Recognition of a Bacillota phosphoesterase by a minibinder

The site on this phosphoesterase from Bacillota mixes nonpolar side chains with charged ones, spread over strands, loops and helices. A binder must cover the oily groups without stranding polar groups that would otherwise be satisfied by water. The candidate is a minibinder of 63 residues.

Target sequence: MKVCLALLVDYKLQNYARKIAFDINRKYNTGFIAARLPQHVTLGPLFEVQDIKYVEEYFDFLAKSLKPLEIKFTSIDLRIIGDEKDGLGVLWMDIEENDNLRELHNRIYKDIGERSWKADEIFGDGIYHFHSTIALGKQPPYVYKEIYDNIQNKQIDYTCLVKEIALFCPSDDENRMGTYITYKKLPLGGEE

Starting binder: MRYIEIVATDGDNPEDLFQAFIREFRPYLSRSQLDRLRRALNRGDKKELIDAMIDIAMRYYGQ

Predicted structure:
């Protein structure tokens, strides 16, 4: 199964992003593909494991070894992939580059390799762009452009103190988009 | 500062779509993903190319 690791945003951003997801769904029928998970920042590649138990030991160790970290969310951004009718539209919260977050991403990537877990090729060769997805995919891209254009204030400029890490796994062997669920979440840090 | 990033083009030309996608996603692509995109482009099927681009983008954005 393919799993991933993510940081959970604070309660203010959970509410903020969820309100946007609900509001746009009522008007535009955008659904809740992203909102099936808590609002999060994906840390590393999807990676293949035979049994969730093997990654759970690593996850427990990782969570205990980390401290809470600050992440600055800057703005609501729009991404459009492909044709404006047949492509993918994505609305997300963009994140200012952060040395601690980058180091954590790189550490996870290295740790996956050392354990011979096969990482997803999508994240293997590039510089990962940190983000937190609000909504995507159910409507054509031109709908997401209209939503984006109608958001009155796209600035966030909020520094979140992230205190929780999560392990996500598939809920269904055959489902496509939006099949991931929270397997486990733990507080960051052995400092208290 | 507000930010819009568009990876779409005005035209229906598969080559233009491919170049726009590569410009934005090149740092994130593996060789096998790039080869998949090139195969779709070489077959000249715009729908297949867009579907391949969506599959890649969903793994990046749709966690």
């Amino acid at each position: 199964m393919k799993v991933c690791l993510a940081l959970l945003v604070d309660y203010k951003l959970q509410n903020y992003a969820r309100k946007i997801a609900f509001d746009i769904n009522r008007k535009y029928n955008t659904g809740f593909i992203a909102a099936r998970l808590p609002q999060h920042v994906t840390l590393g590649p999807l990676f293949e494991v035979q049994d969730i138990k093997y990654v759970e030991e690593y996850f427990d160790f990782l969570a205990k070894s980390l401290k809470p970290l600050e992440i600055k969310f800057t703005s609501i951004d729009l991404r459009i992939i492909g044709d404006e009718k047949d492509g993918l539209g994505v609305l997300w919260m963009d994140i200012e580059e952060n040395d601690n977050l980058r180091e954590l991403h790189n550490r996870i990537y290295k740790d996956i390799g050392e354990r011979s877990w096969k990482a997803d090729e999508i994240f293997g060769d590039g510089i990962y762009h940190f983000h937190s997805t609000i909504a995507l995919g159910k409507q054509p891209p031109y709908v997401y452009k209209e939503i984006y254009d109608n958001i009155q204030n796209k600035q966030i400029d909020y520094t979140c103190l992230v205190k929780e890490i999560a392990l996500f796994c598939p809920s269904d062997d055959e489902n496509r988009m939006g099949t991931y669920i929270t397997y486990k979440k733990l507080p960051l840090g052995g400092e208290e | 500062m507000r930010y819009i990033e568009i990876v779409a083009t005005d035209g229906d030309n598969p080559e233009d779509l491919f170049q726009a996608f590569i410009r934005e996603f090149r740092p994130y692509l593996s060789r096998s993903q790039l080869d998949r995109l090139r195969r779709a482009l070489n077959r000249g099927d715009k729908k297949e190319l867009i579907d391949a681009m969506i599959d890649i983008a969903m793994r990046y954005y749709g966690q």

All structures and binding effects here are computed estimates, which only experiment could confirm. Every substitution is in the binder, and each variant is made from and compared with the incumbent, the best design so far.

1. Arg59→Lys + Tyr61→Trp alters the binder's third helix. The starting design has no reliable pose, so neither old residue has known partners. The variant is a far better predicted binder and becomes the incumbent. Trp61 rests against target Arg79, Ile80, Ile81, Val90 and Trp92, while Lys59 only grazes target Ile122. The broad indole ring plausibly anchors the helix on this largely nonpolar patch, although the two substitutions are not tested separately.

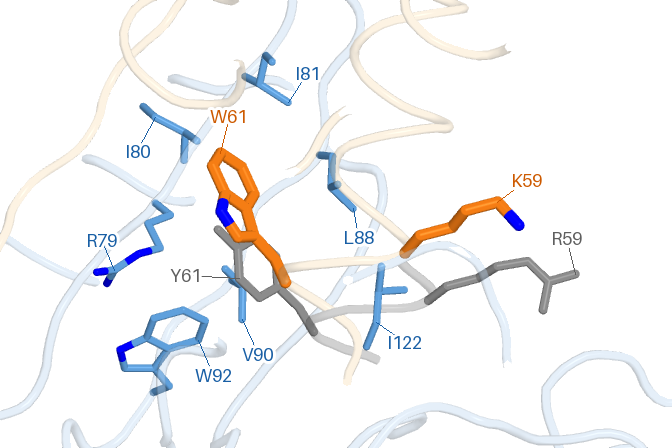
Tyr61→Trp and Arg59→Lys near target Arg79, Ile80, Ile81, Val90, Trp92 and Ile122, with old side chains gray, new ones orange and target residues blue. Only one of the repeated predictions is pictured each time, with dashes for its possible hydrogen bonds; some don't hold up in repeat predictions, and the text doesn't count them.

2. Asp55→Asn removes a charge from a third-helix residue with no lasting target contact. Predicted affinity falls sharply. Asn55 finds no partner either, but binder Pro27 loses its backbone hydrogen bonds to target Asp125 and Gly126, even as new bonds form to target Glu121. Local contacts do not explain the result.

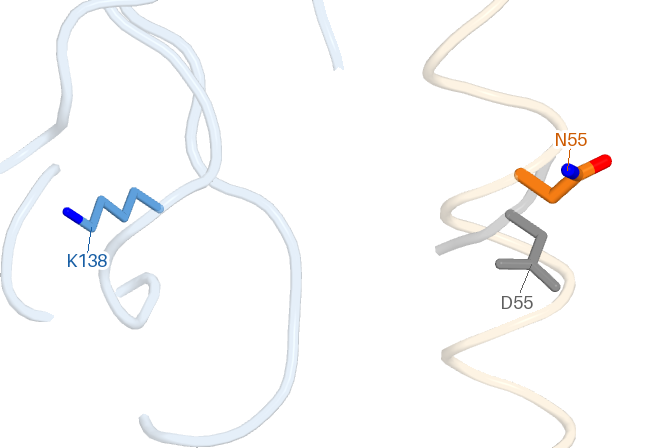
Asp55→Asn, shown with target Lys138.

3. Arg2→Val + Pro27→Arg + Ile50→Leu touches three regions. Arg2 makes a backbone hydrogen bond to target Asp77 and lies near the like charge of target Arg79; Pro27 bonds to the backbone of target Asp125 and Gly126; Ile50 meets target Gly82 and Asp83. The result is a much poorer predicted binder, with no dependable pose. Losing proline's rigidity may unsettle its backbone bonds, but any of the substitutions could be responsible.

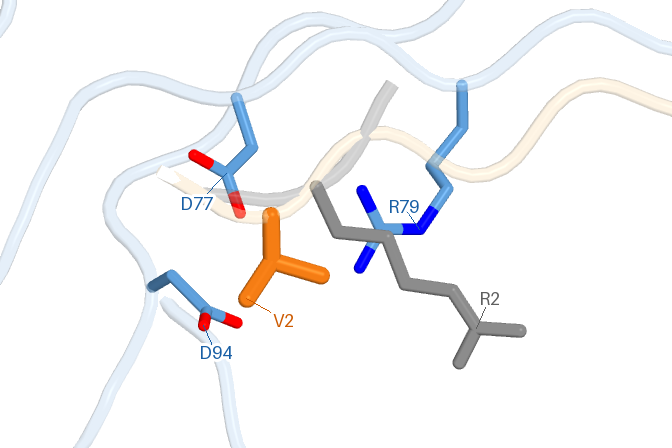
Arg2→Val beside target Asp77, Arg79 and Asp94.

4. Tyr60→Val shrinks a third-helix side chain that leans on target Ile122. Predicted affinity rises, and the incumbent now carries Val60 along with Lys59 and Trp61. Valine scarcely reaches Ile122, so added contact cannot account for the gain. Perhaps the aromatic ring crowds this target loop.

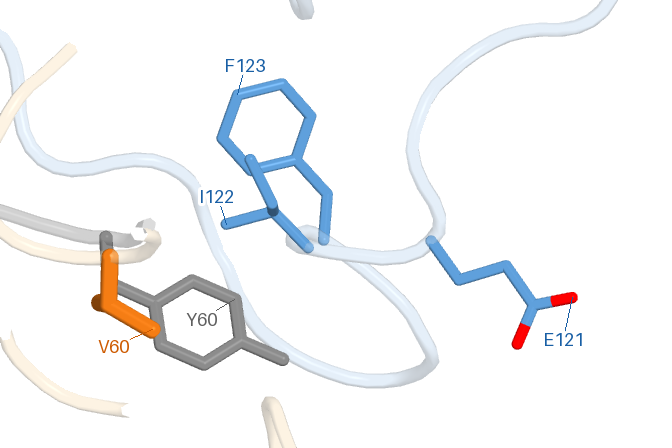
Tyr60→Val with target Glu121, Ile122 and Phe123.

5. Phe21→Met replaces a first-helix ring that lies against target Ile81. This is a far poorer predicted binder. Methionine still reaches Ile81, but the binder's first strand loses contacts, including the bond from Arg2 to target Asp77. A rigid ring probably supports the helix and strand together better than a flexible chain does.

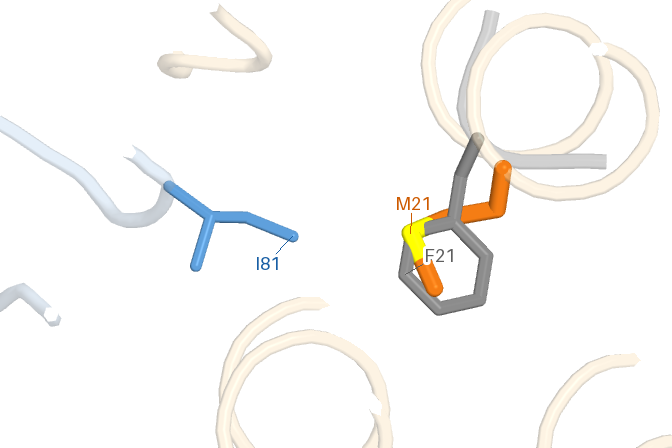
Phe21→Met beside target Ile81.

6. Ile4→Met + Ala8→Val + Glu24→Gln acts on the first strand, the following loop and the first helix. Ile4 pairs its backbone with target Leu78 and Ile80 and touches target Arg79; Ala8 pairs with target Gly82; Glu24 forms a salt bridge with Arg79. Predicted affinity drops steeply, and no trustworthy pose remains. Losing a strand-favoring branched residue, crowding the loop or neutralizing the acid could each contribute.

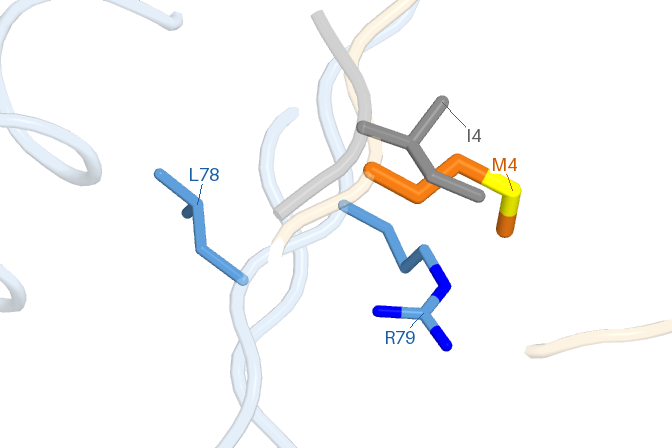
Ile4→Met with target Leu78 and Arg79.

7. Met1→Gly removes the N-terminal side chain, which lies on target Lys154. Predicted affinity holds about level, and the incumbent stays. Gly1 makes a backbone hydrogen bond to target Tyr148, while a few contacts elsewhere lapse. The methionine appears dispensable, or the gains and losses cancel.

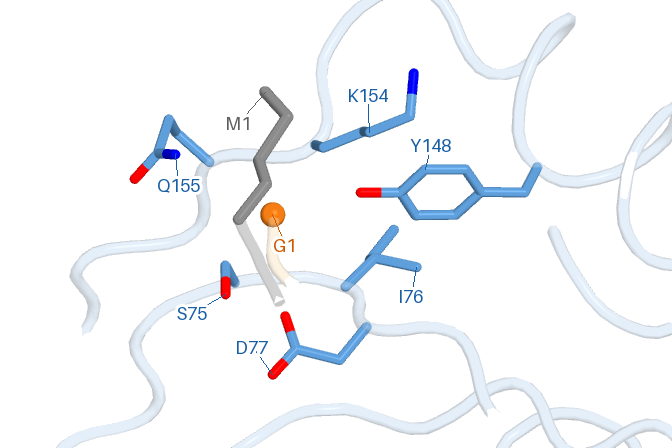
Met1→Gly near target Asp77, Tyr148 and Lys154.

8. Asp10→Ala + Ile54→Val removes a loop charge close to target Glu84 and shortens a third-helix residue lying on target Gly82 and Gly87. The pair gives a poorer predicted binder. Ala10 has no steady partner, Val54 meets target Gly87 and Leu88, and the binder's N-terminal region loses contacts. Any relief of repulsion seems outweighed, possibly because valine fills the space over the glycines less well.

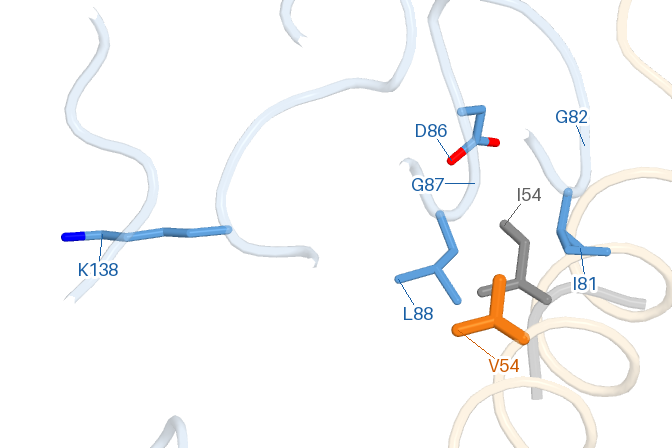
Ile54→Val among target Gly82, Gly87 and Leu88.

9. Asp16→Glu + Ile54→Val combines the same shortening over target Gly82 and Gly87 with a longer acid at a first-helix position that has no stable target contact. Predicted affinity falls a long way. Glu16 remains unengaged, Val54 again trades Gly82 for target Leu88, and binder Arg2 loses its bonds to target Asp77 and Leu78. The repeated shift casts suspicion on valine, though it is never tested alone.

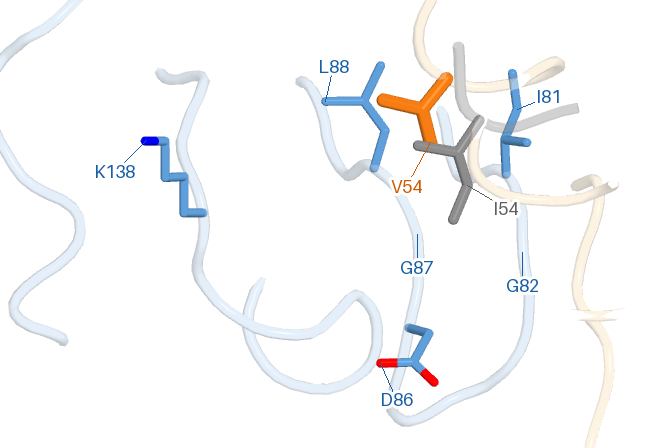
Ile54→Val with target Ile81, Gly82, Gly87 and Leu88.

10. Gln63→Tyr enlarges the C-terminal residue, which sits against target Ile122 and Tyr128. The variant is a much poorer predicted binder. Tyr63 lies instead on target Leu46 and Tyr180, and the distant first strand loses its bond to target Leu78 and its salt bridge to target Lys145. Relocating the tail may pull the whole binder out of alignment.

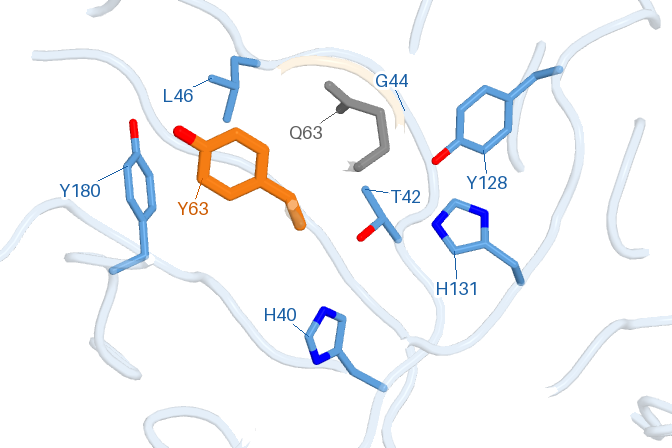
Gln63→Tyr amid target Leu46, Tyr128 and Tyr180.

11. Tyr3→Arg puts a charge in place of a first-strand ring that contacts target Leu78 and Tyr148. Predicted affinity falls heavily. The pose shifts, Arg3 merely brushes target Asp77 and Arg79, and binder Arg2 loses its backbone bonds. The aromatic packing likely helps keep the strands in register, a role poorly served by a flexible cation.

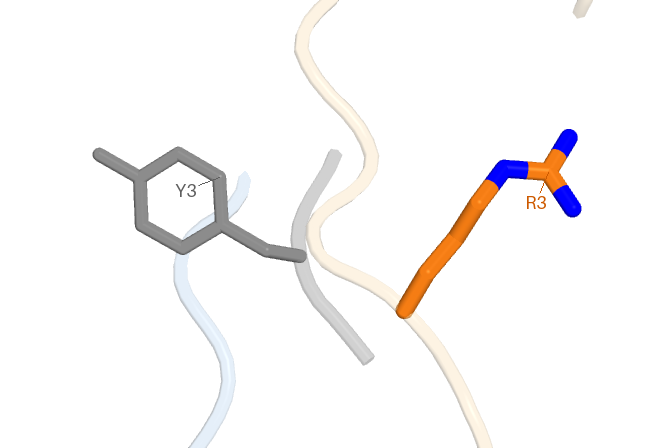
Tyr3→Arg, with the old binder superposed on the new pose and no target residue near enough to draw.

12. Lys59→His changes a third-helix residue that only skims target Ile122. This time the predicted affinity falls. His59 sits more closely on Ile122, but binder Gln63 loses its contact with that residue and binder Pro27 its bond to target Asp125. The ring may gain its contact by displacing more useful ones.

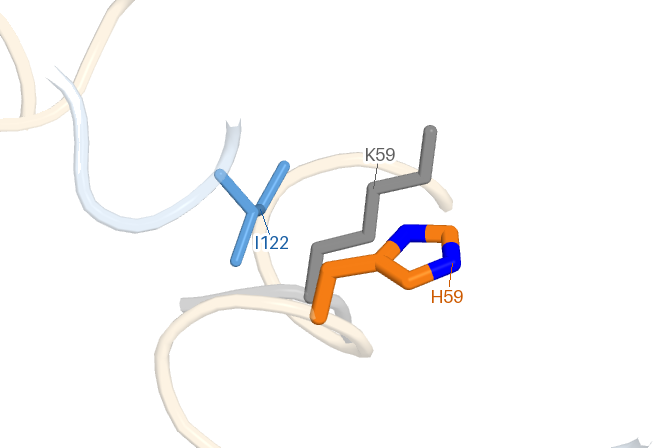
Lys59→His beside target Ile122.

13. Glu5→Asp shortens a first-strand residue that lies on target Ile80 and Lys145 and forms a salt bridge with the latter. Although the charge is conserved, the result is a far poorer predicted binder. Asp5 makes only glancing contact with target Arg79, and binder Arg2 loses its backbone bonds. Aspartate's shorter reach and lower preference for strands probably disturb the pairing.

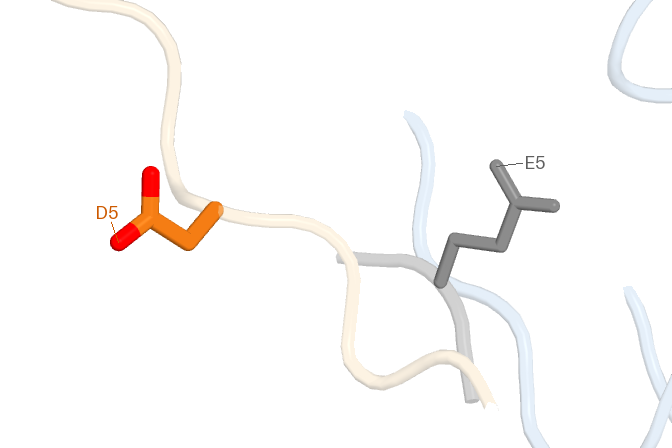
Glu5→Asp, with the old binder overlaid on the new pose and no target residue within drawing range.

14. Asp10→Arg + Ala57→Ile + Trp61→Val reverses the charge near target Glu84, enlarges the residue on target Ile81, and shrinks the one spanning target Arg79, Ile80, Ile81, Val90 and Trp92. Predicted affinity collapses, and the binder has no credible pose. Removing the indole is a likely cause, but isoleucine could also overfill alanine's place, and the charge reversal cannot be judged separately.

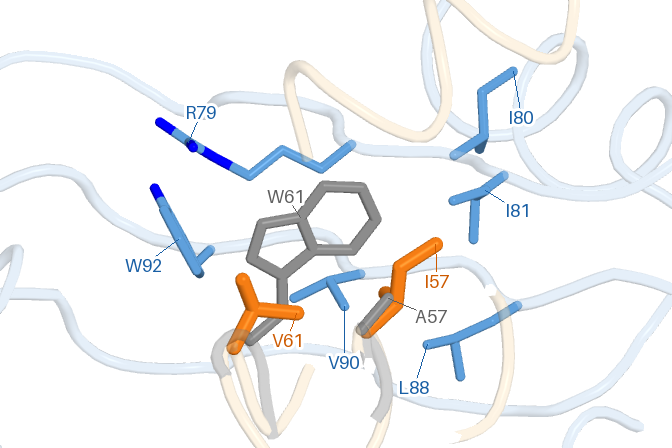
Trp61→Val and Ala57→Ile, with the variant placed on the earlier pose near target Arg79, Ile81, Val90 and Trp92.

15. Met1→Gly + Gln63→Pro alters both termini, where Met1 touches target Lys154 and Gln63 touches target Ile122 and Tyr128. A poorer predicted binder results. Gly1 barely reaches target Ser75 and Gln155. Pro63 moves to target Cys4, Leu46 and Tyr180 and makes a backbone bond to target His40, while binder Trp61 leaves target Ile80. Since glycine alone is neutral, proline is the likelier cause, redirecting the tail much as tyrosine does.

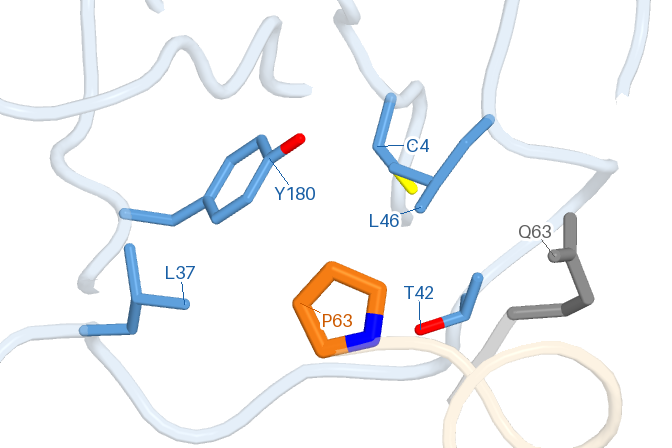
Gln63→Pro near target Cys4, Leu46 and Tyr180, with the old binder superposed on the new pose.

16. Met1→Gly + Ile4→Val + Met58→Leu changes the residue on target Lys154, the strand residue paired with target Leu78 and Ile80, and a third-helix residue on target Leu88, Leu136 and Lys138. The variant is a better predicted binder, and all three substitutions enter the incumbent. Gly1 bonds to target Tyr148, Val4 preserves the pairing, and Leu58 keeps the two leucines but leaves Lys138. Binder Glu5 loses its salt bridge to target Lys145, which therefore seems inessential. With glycine neutral alone, the gain may come from a neater fit at position 4, position 58 or both.

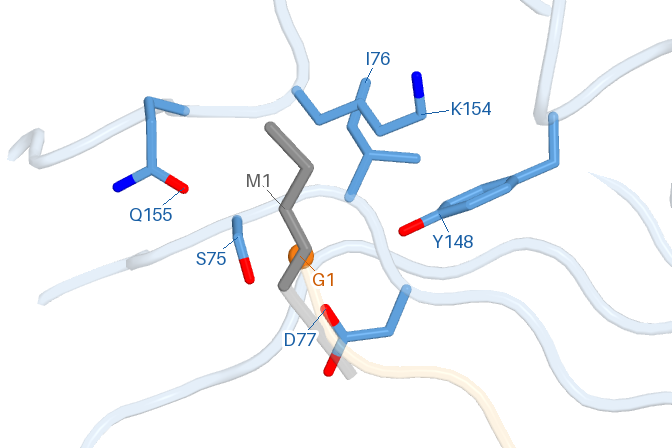
Met1→Gly with target Ser75, Tyr148 and Lys154.

17. Val4→Ile + Leu58→Lys + Lys59→Ala restores the larger residue beside target Arg79, places a charge where leucine meets target Leu88 and Leu136, and trims a side chain now resting on target Ile122. Predicted affinity falls markedly. Ile4 keeps the backbone pairing and Ala59 still touches Ile122, but Lys58 loses Leu136 and approaches the like charge of target Lys138. Binder Tyr28 also leaves target Phe123 and Gly126. Repulsion and lost nonpolar packing at position 58 are a plausible, unisolated explanation.

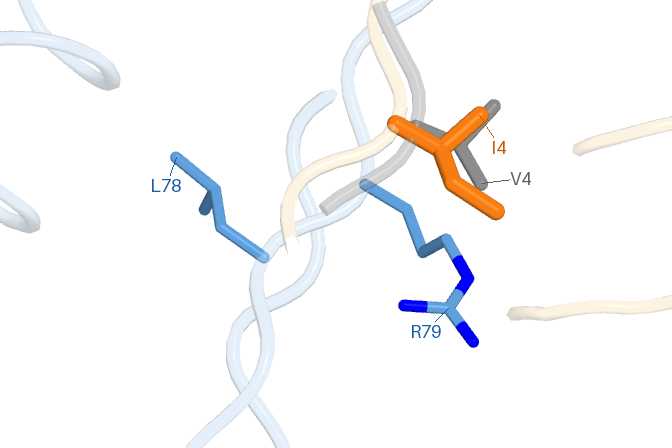
Val4→Ile beside target Leu78 and Arg79.

The best design is variant 16, a far better predicted binder than the start, with a confidently modelled interface. It carries Met1→Gly, Ile4→Val, Met58→Leu, Arg59→Lys, Tyr60→Val and Tyr61→Trp.

Final binder: GRYVEIVATDGDNPEDLFQAFIREFRPYLSRSQLDRLRRALNRGDKKELIDAMIDIALKVWGQ

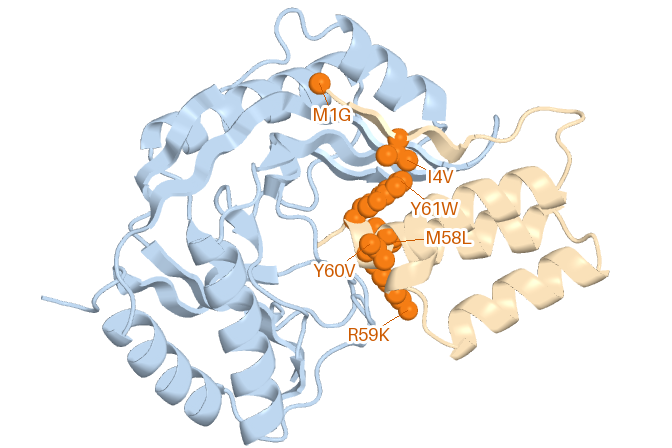
The final complex, with the target pale blue, the binder pale orange and side chains that differ from the start as orange spheres.

The predictions favor a binder that pairs a strand with the target and covers the neighboring nonpolar surface. Binder positions 2, 4, 6 and 8 supply backbone bonds to target Leu78, Ile80 and Gly82, supported by an aromatic residue at 3, a branched one at 4 and glutamate rather than aspartate at 5. Around target Ile81, the preferred binder set is Phe21, Ile54, a small Ala57 and the large ring of Trp61, with nonpolar Leu58 against target Leu88 and Leu136. The target stretch from Ile122 to Ile127 is held by binder Pro27, Tyr28, Lys59 and Gln63, with a small side chain preferred at 60. Several of these preferences rest on combined substitutions and remain tentative.

The predictions disfavor a positive charge facing target Lys138, histidine at binder position 59, replacements that draw the C-terminus toward target Leu46, and neutralizing binder Asp55 despite its lack of steady contacts. Above all, they favor keeping the strand pairing and loop contacts intact over gaining a new contact elsewhere.